A binding site crowded with arginines poses a chemical problem: each guanidinium group needs water or a polar partner, while the aliphatic stems and the hydrophobic residues between them offer nonpolar surface. The target here, a four helix bundle protein from a Planctomycetota bacterium, presents such a site to a 65-residue minibinder. All structures and binding outcomes below come from computation, not experiment.

Target sequence: MTTLDRLEIYHKARATCAEAYVLAGELRDRDLKDQIRRAATSVVLNIAEGRGRGSDADFARCLAIARGSNTELTAQLTVVGDFGLLPRARVAVLISDIDRVGRMISGLIRRLRG

Starting binder: MTKEEKIKEVKKAIKEISKLQDKAEKYKKEHIKPYEEDKALKDFEYPSWELKGVLFYLLEELEEE

Predicted complex (target, then binder):
């Protein structure tokens, strides 16, 4: 709770999740929209769950799951851009932000594993 | 160093990394075509974001107690 409020990676993940929700809402394909939103939410929730578990090993494990969801989200958005479902430039901006979150997660996993 | 001094130095490091990241982004927008990559910029940017993640967590640890 207080610890989570201080964790900037969590706040950055929430920001990219919000962006993904907005962008997905512009898609006509309901299934793709729901998949993108689920993957984006999974990133945020796994960071929060991991921080709540209280051990470095459990935190790293949850972060690895969050990173997997982040990669899935990147792949889904790449498909959106490749198929011309939304403008490539707009999708590319969000993919860049998501990639930065993923890199921060990777750095943190390495720090926690020592 | 005191806890408060450590927090100050970590925040300073985050700020300086952010300045370099902003400079790299500005350079890319002005000089690199879309879908092109510059190897030297990539070799800086990828590790810089990983380090920033570590620094954010270190800051959280210091502020928790």
């Amino acid at each position: 709770m207080t610890t989570l409020d201080r964790l900037e990676i969590y706040h950055k993940a929430r920001a990219t999740c919000a962006e993904a929700y907005v962008l997905a809402g512009e898609l006509r394909d309901r299934d793709l929209k729901d998949q993108i939103r689920r993957a984006a939410t999974s990133v945020v929730l796994n960071i929060a769950e991991g921080r709540g578990r209280g051990s470095d090993a459990d935190f790293a494990r949850c972060l690895a799951i969050a990173r997997g969801s982040n990669t899935e989200l990147t792949a889904q958005l790449t498909v959106v851009g490749d198929f011309g479902l939304l403008p490539r430039a707009r999708v590319a901006v969000l993919i860049s932000d998501i990639d930065r979150v993923g890199r921060m997660i990777s750095g943190l996993i390495r720090r926690l594993r020592g | 160093m005191t806890k408060e001094e450590k927090i100050k130095e970590v925040k300073k490091a985050i700020k300086e990394i952010s300045k370099l990241q902003d400079k790299a982004e500005k350079y890319k927008k002005e000089h690199i075509k879309p879908y092109e990559e510059d190897k030297a910029l990539k070799d800086f940017e990828y590790p810089s974001w990983e380090l920033k993640g570590v620094l954010f967590y270190l800051l959280e640890e210091l502020e928790e107690e």

Initially, the binder engages mainly through its second helix, from Tyr46 to Glu64, while Glu25 on its first helix pairs with target Arg100. Each design is compared with the reference, the best binder so far, beginning with this sequence.

## Design 1: Y35E+Y46F

Y35E+Y46F likely makes a far looser binder than the reference. Binder Tyr35, in a loop, originally grazes target Arg88, and Tyr46 both lies against and hydrogen-bonds to target Arg103. Phenylalanine lacks the hydroxyl, and glutamate replaces the loop ring with a charge. The variant has no reliable pose to show which matters more.

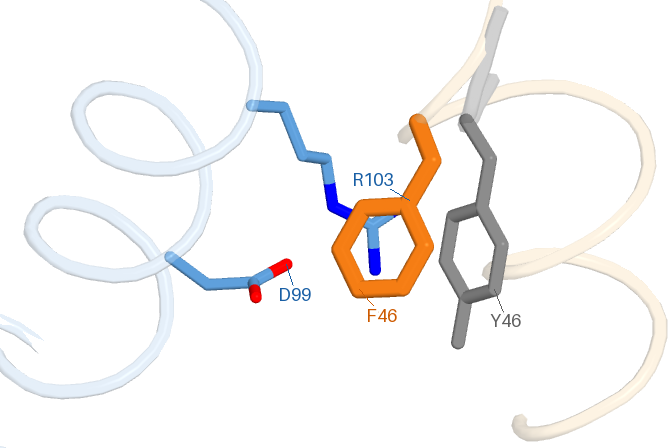
Y46F overlaid on the reference pose near target Asp99 and Arg103, with the old side chain gray, the new orange and target residues blue. These views use one predicted model apiece and draw its polar contacts as dashes; a bond that most other predictions lack is treated as absent in the text.

## Design 2: Y57M+E64R

Y57M+E64R is predicted to leave the binder much less able to bind. In the reference, Tyr57 rests on target Phe59, Leu108 and Leu112, while Glu64 bonds to target Thr3 and Arg51. The variant cannot be placed confidently; losing the ring and bringing positive charge toward Arg51 may both contribute.

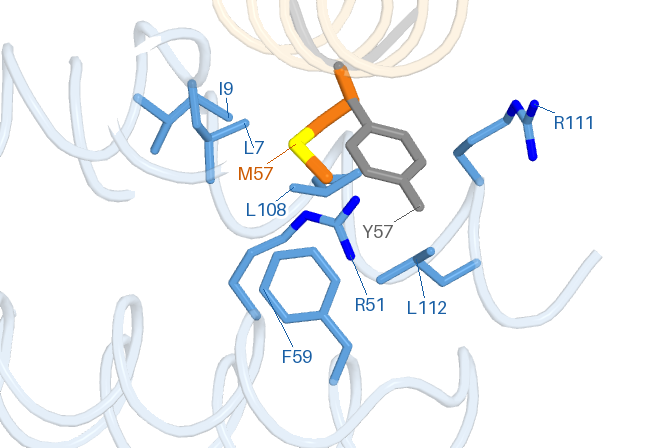
Y57M overlaid on the reference pose beside target Phe59, Leu108 and Leu112.

## Design 3: E50N+Y57H

Modelled binding after E50N+Y57H is far weaker, with no dependable pose. Binder Glu50 normally lies across target Arg103 and Gly107 and forms a salt bridge with Arg110, which neutral asparagine cannot reproduce. Histidine, smaller and more polar than Tyr57, probably suits the target's hydrophobic patch less well.

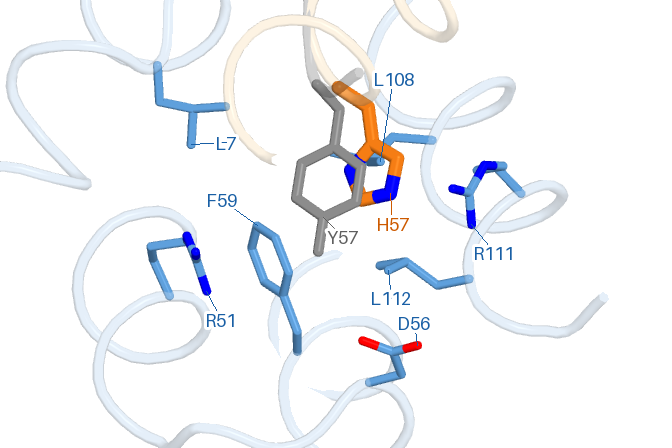
Y57H overlaid on the reference pose among target Phe59, Leu108, Arg111 and Leu112.

## Design 4: G53A+F56R

Introducing G53A+F56R sharply lowers predicted affinity. Binder Gly53 sits just within reach of target Ile9 and Met104, and Phe56 contacts both, along with Glu8 and Lys12. Arginine would put charge in this partly nonpolar site beside a lysine, and alanine might crowd it, although the variant's placement is uncertain.

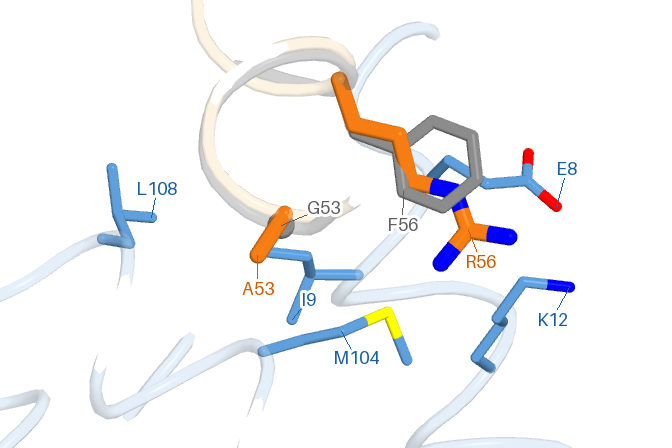
G53A+F56R overlaid on the reference pose near target Glu8, Ile9, Lys12 and Met104.

## Design 5: Y46F+E60I+E61Q

With Y46F+E60I+E61Q, binding is expected to go down. In the reference, Glu60 lies against target Thr3, Arg6 and Leu7 and pairs with Arg51, while Glu61 pairs with target Arg111. Removing both charges and the Tyr46 hydroxyl plausibly deprives several arginines of partners, but no trustworthy pose confirms this.

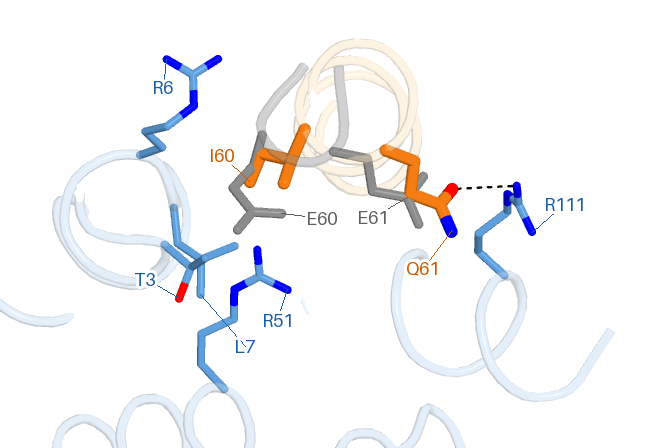
E60I+E61Q with target Thr3, Arg6, Leu7, Arg51 and Arg111.

## Design 6: G53D+Y57M

The computed verdict on G53D+Y57M is strongly detrimental. Aspartate adds a carboxylate where binder Gly53 approaches nonpolar target Ile9 and Met104, and methionine again removes the Tyr57 ring. Burying that charge would probably be costly, though the binding geometry is unresolved and neither substitution is isolated.

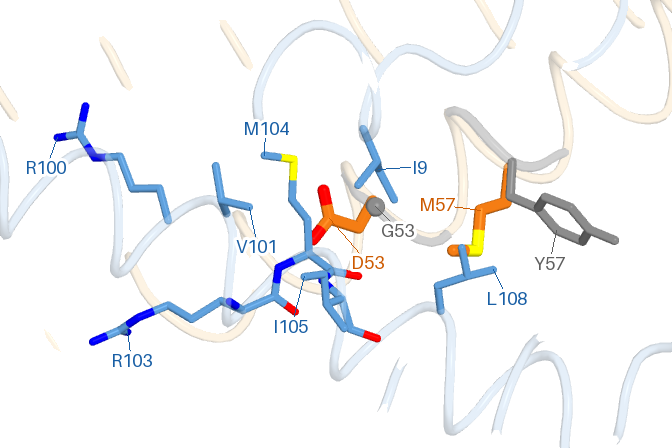
G53D+Y57M overlaid on the reference pose near target Ile9, Met104 and Leu108.

## Design 7: E50W+V54Q

E50W+V54Q likely yields a much looser binder, and no clear pose emerges. Binder Glu50 and Val54 both cover target Gly107, reaching Arg110 and Arg111, respectively. Glycine lets helices approach closely, so bulky tryptophan and the longer, polar glutamine may fit poorly. Tryptophan also forfeits the Arg110 salt bridge.

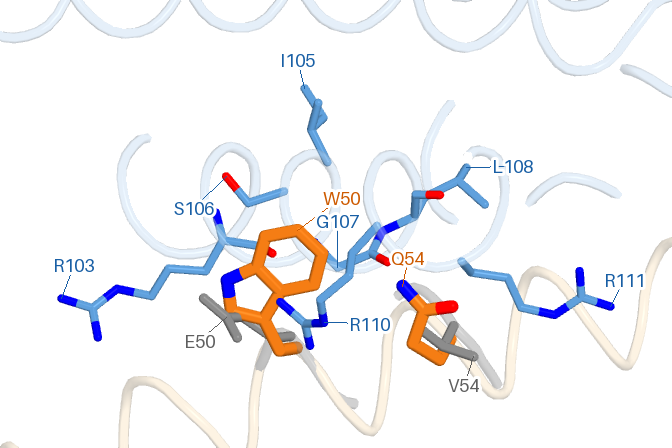
E50W+V54Q overlaid on the reference pose around target Arg103, Gly107, Arg110 and Arg111.

## Design 8: W49Q+F56R

The W49Q+F56R variant is expected to be far less able to bind. Binder Trp49 ordinarily spreads over target Arg100, Arg103 and Met104, and Phe56 also contacts Met104. Exchanging both rings for polar side chains presumably weakens the packing around this methionine, although the variant cannot be positioned reliably.

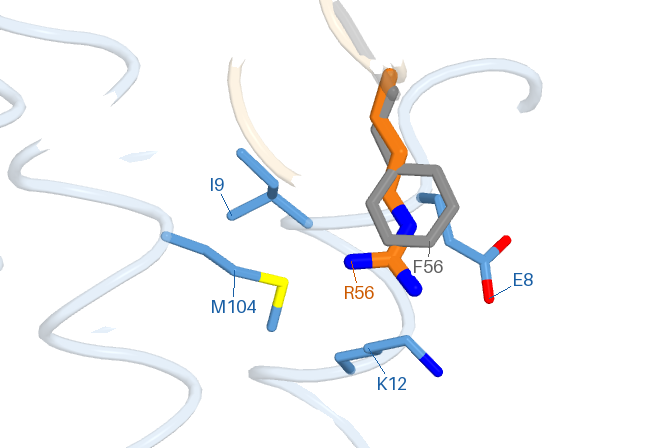
F56R overlaid on the reference pose beside target Glu8, Ile9, Lys12 and Met104.

## Design 9: Y35F+E64S

Predicted binding after Y35F+E64S is stronger. In the binder loop, Phe35 settles against target Arg88, which tyrosine only brushed. Near the C terminus, Ser64 hydrogen-bonds to target Arg6, replacing glutamate's links to Thr3 and Arg51. Closer loop packing, the new bond or both may account for the gain. Both substitutions enter the reference.

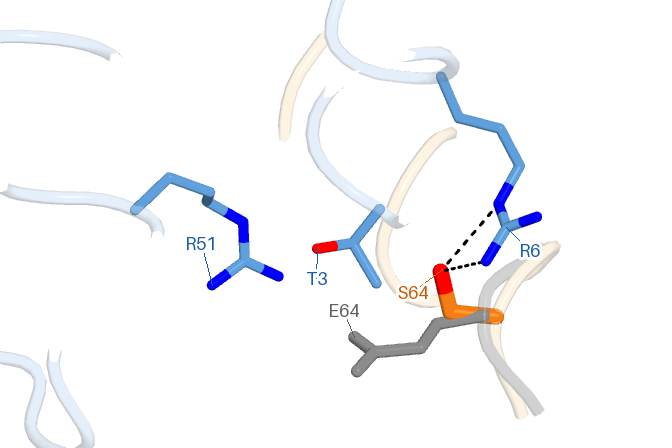
E64S with target Thr3, Arg6 and Arg51.

## Design 10: Y46T+W49Y

Introducing Y46T+W49Y raises computed affinity. Tyr46 of the current reference only packs against target Arg103, whereas Thr46 also hydrogen-bonds to it. Binder Tyr49 retains tryptophan's contacts with target Arg100, Arg103 and Met104 and adds a hydrogen bond to Arg100. Binder Pro34 also reaches target Ala89. Adding polar bonds while preserving packing may explain the benefit, and both substitutions are carried forward.

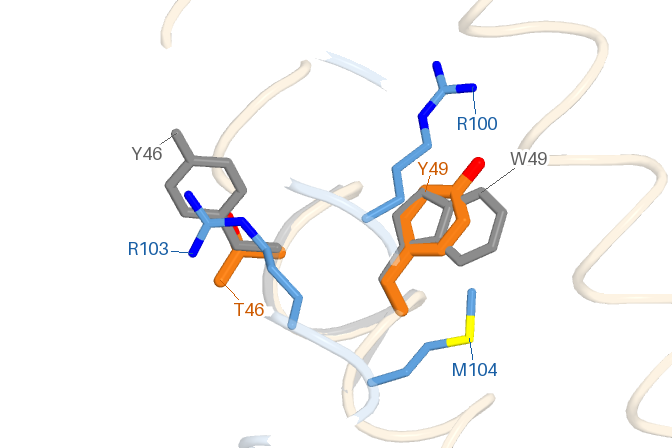
Y46T+W49Y with target Arg100, Arg103 and Met104.

## Design 11: Y57L+E60H

With Y57L+E60H, modelled binding drops steeply. Binder Leu57 still touches target Leu108 and Leu112 but loses Phe59. His60 hydrogen-bonds to target Arg51 and the Thr3 backbone, giving up the salt bridge and the Arg6 contact. Binder Glu50 also leaves target Gly107. Incomplete coverage of the hydrophobic patch is a plausible cause, though histidine may share responsibility.

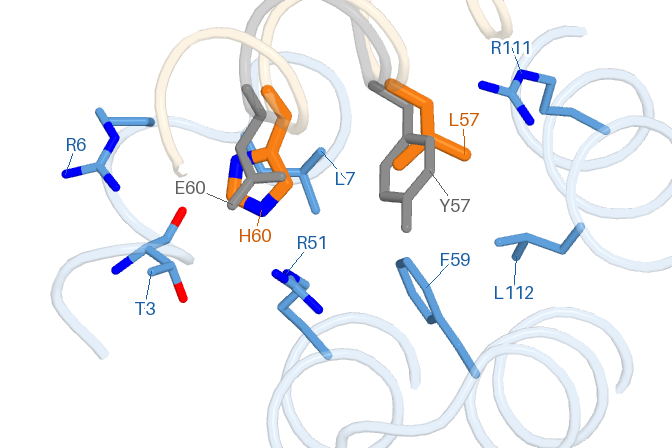
Y57L+E60H with target Thr3, Arg6, Arg51, Phe59 and Leu112.

## Design 12: E50M+E60V

E50M+E60V is computed to be highly detrimental. The salt bridges from these positions to target Arg110 and Arg51 disappear, and the binder adopts a different pose. Met50 has no consistent partner, while Val60 meets target Leu32, Val79, Phe83 and Leu85, outside the original site. Polar groups at these positions may therefore help locate the helix.

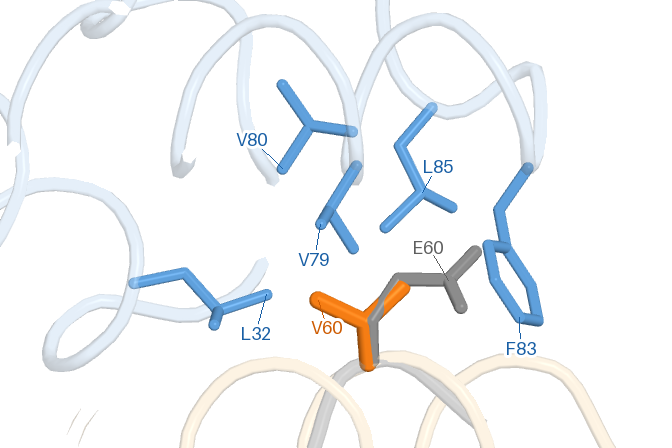
E60V near target Leu32, Val79, Phe83 and Leu85, with the reference binder overlaid on the new pose.

## Design 13: Y49N+S64L

Y49N+S64L is predicted to make a far looser binder. Asn49 keeps contact with target Arg100 and Arg103 but loses Met104 and the Arg100 hydrogen bond. Leu64 trades serine's hydrogen bond for packing against target Thr3 and Arg6, and binder Glu61 separates from target Arg111. New contacts from binder Lys52 to target Met104 and binder Glu63 to target Arg6 apparently do not compensate.

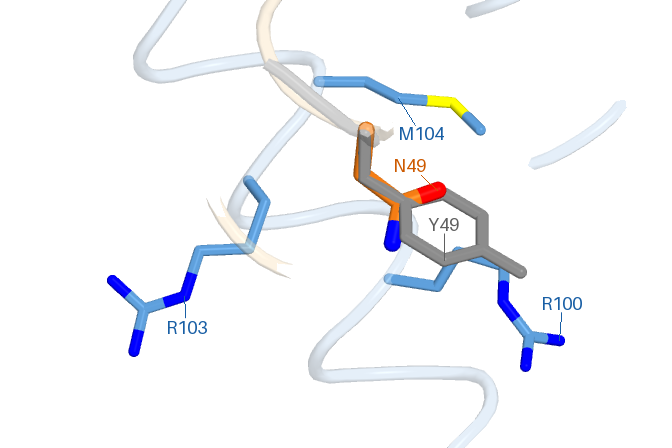
Y49N with target Arg100, Arg103 and Met104.

## Design 14: E60N+E63M

E60N+E63M is expected to leave the binder better able to bind. Asn60 hydrogen-bonds to target Arg51 and the Thr3 backbone while still touching Leu7, and Met63 lies against target Arg6, which glutamate scarcely reached. Binder Glu61 switches its salt bridge from target Arg111 to Arg51, perhaps covering for the charge removed at position 60. Binder Tyr57 gains contact with Arg111, and Ser64 bonds to Thr3. This design becomes the reference.

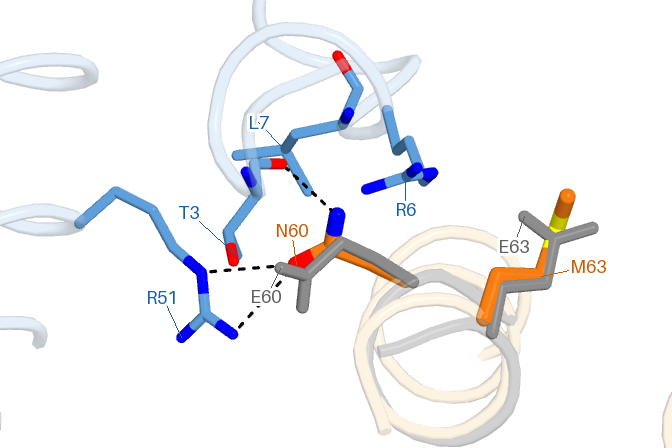
E60N+E63M with target Thr3, Arg6, Leu7 and Arg51.

## Design 15: V54Y+M63F

Computed binding after V54Y+M63F is much weaker. Compact Val54 in the reference fits against target Gly107 and Arg111, where a tyrosine ring might force the helices apart. Phenylalanine also replaces the flexible methionine beside target Arg6. Without a credible pose, crowding remains a conjecture.

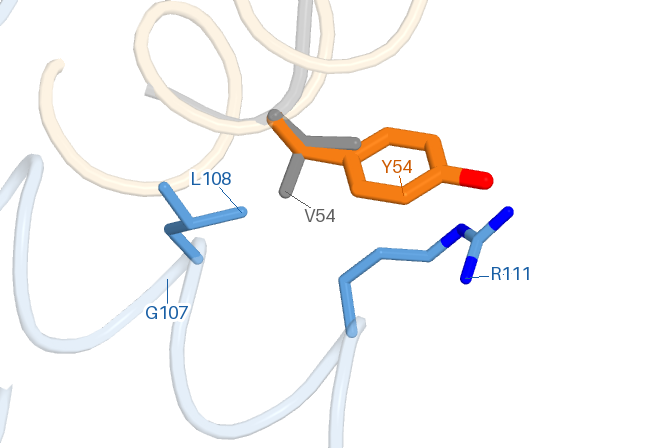
V54Y overlaid on the reference pose beside target Gly107, Leu108 and Arg111.

## Design 16: K42D+Y49W+M63E

Introducing K42D+Y49W+M63E raises predicted affinity. Binder Lys42, early in the second helix, holds a positive charge close to target Arg103, whereas Asp42 makes no persistent contact. Restored Trp49 covers target Arg100, Arg103 and Met104 without tyrosine's hydrogen bond, and restored Glu63 only skims target Arg6. Binder Lys28 gains a hydrogen bond to target Ser96. Relief of repulsion is a plausible explanation, although K42D is not tested alone. All three substitutions are kept.

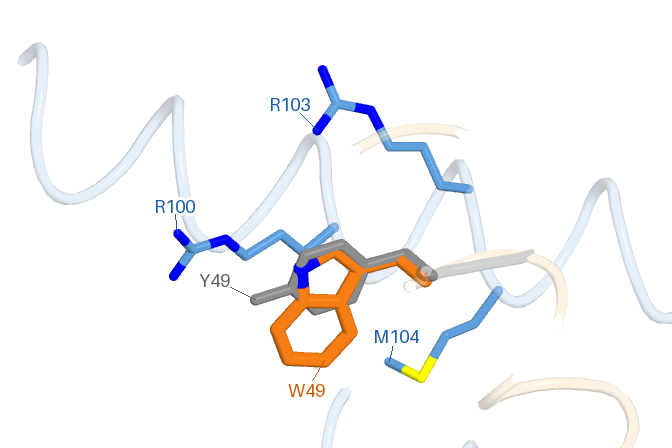
Y49W with target Arg100, Arg103 and Met104.

## The resulting interface

Design 16 is the best overall and is predicted to bind far better than the starting binder, from which it differs by Y35F+K42D+Y46T+E60N+E64S.

Final binder: MTKEEKIKEVKKAIKEISKLQDKAEKYKKEHIKPFEEDKALDDFETPSWELKGVLFYLLNELESE

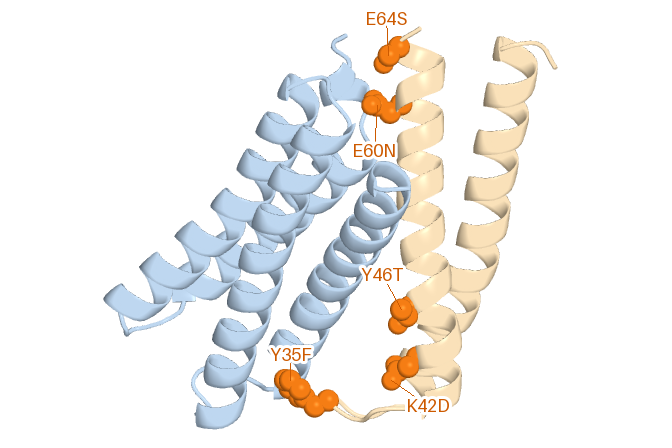
The whole final complex, with the target pale blue, the binder pale orange and side chains that differ from the start as orange spheres.

Because substitutions always come in groups, preferences at single positions are inferred. The predictions favor an aromatic core on the binder's second helix: tryptophan or tyrosine at position 49 over target Arg100, Arg103 and Met104, Phe56 against target Ile9 and Met104, and Tyr57 on target Phe59, Leu108 and Leu112. Between these rings, they favor small residues, Gly53 and Val54.

Around this core, the favored binder supplies acidic partners to the target's arginines: Glu25 to Arg100, Glu45 to Arg100 and Arg103, Glu50 to Arg110, and Glu61 to Arg51. Neutral hydrogen-bonding residues, Asn60 and Ser64, suit the region near target Thr3, while loop Phe35 extends the packing to target Arg88, Val91, Ala92 and Ile95. The predictions argue against replacing the core rings with aliphatic or strongly polar side chains, adding bulk at 53 or 54, placing hydrophobic residues at 50 or 60, and bringing positive charge close to the target's basic residues.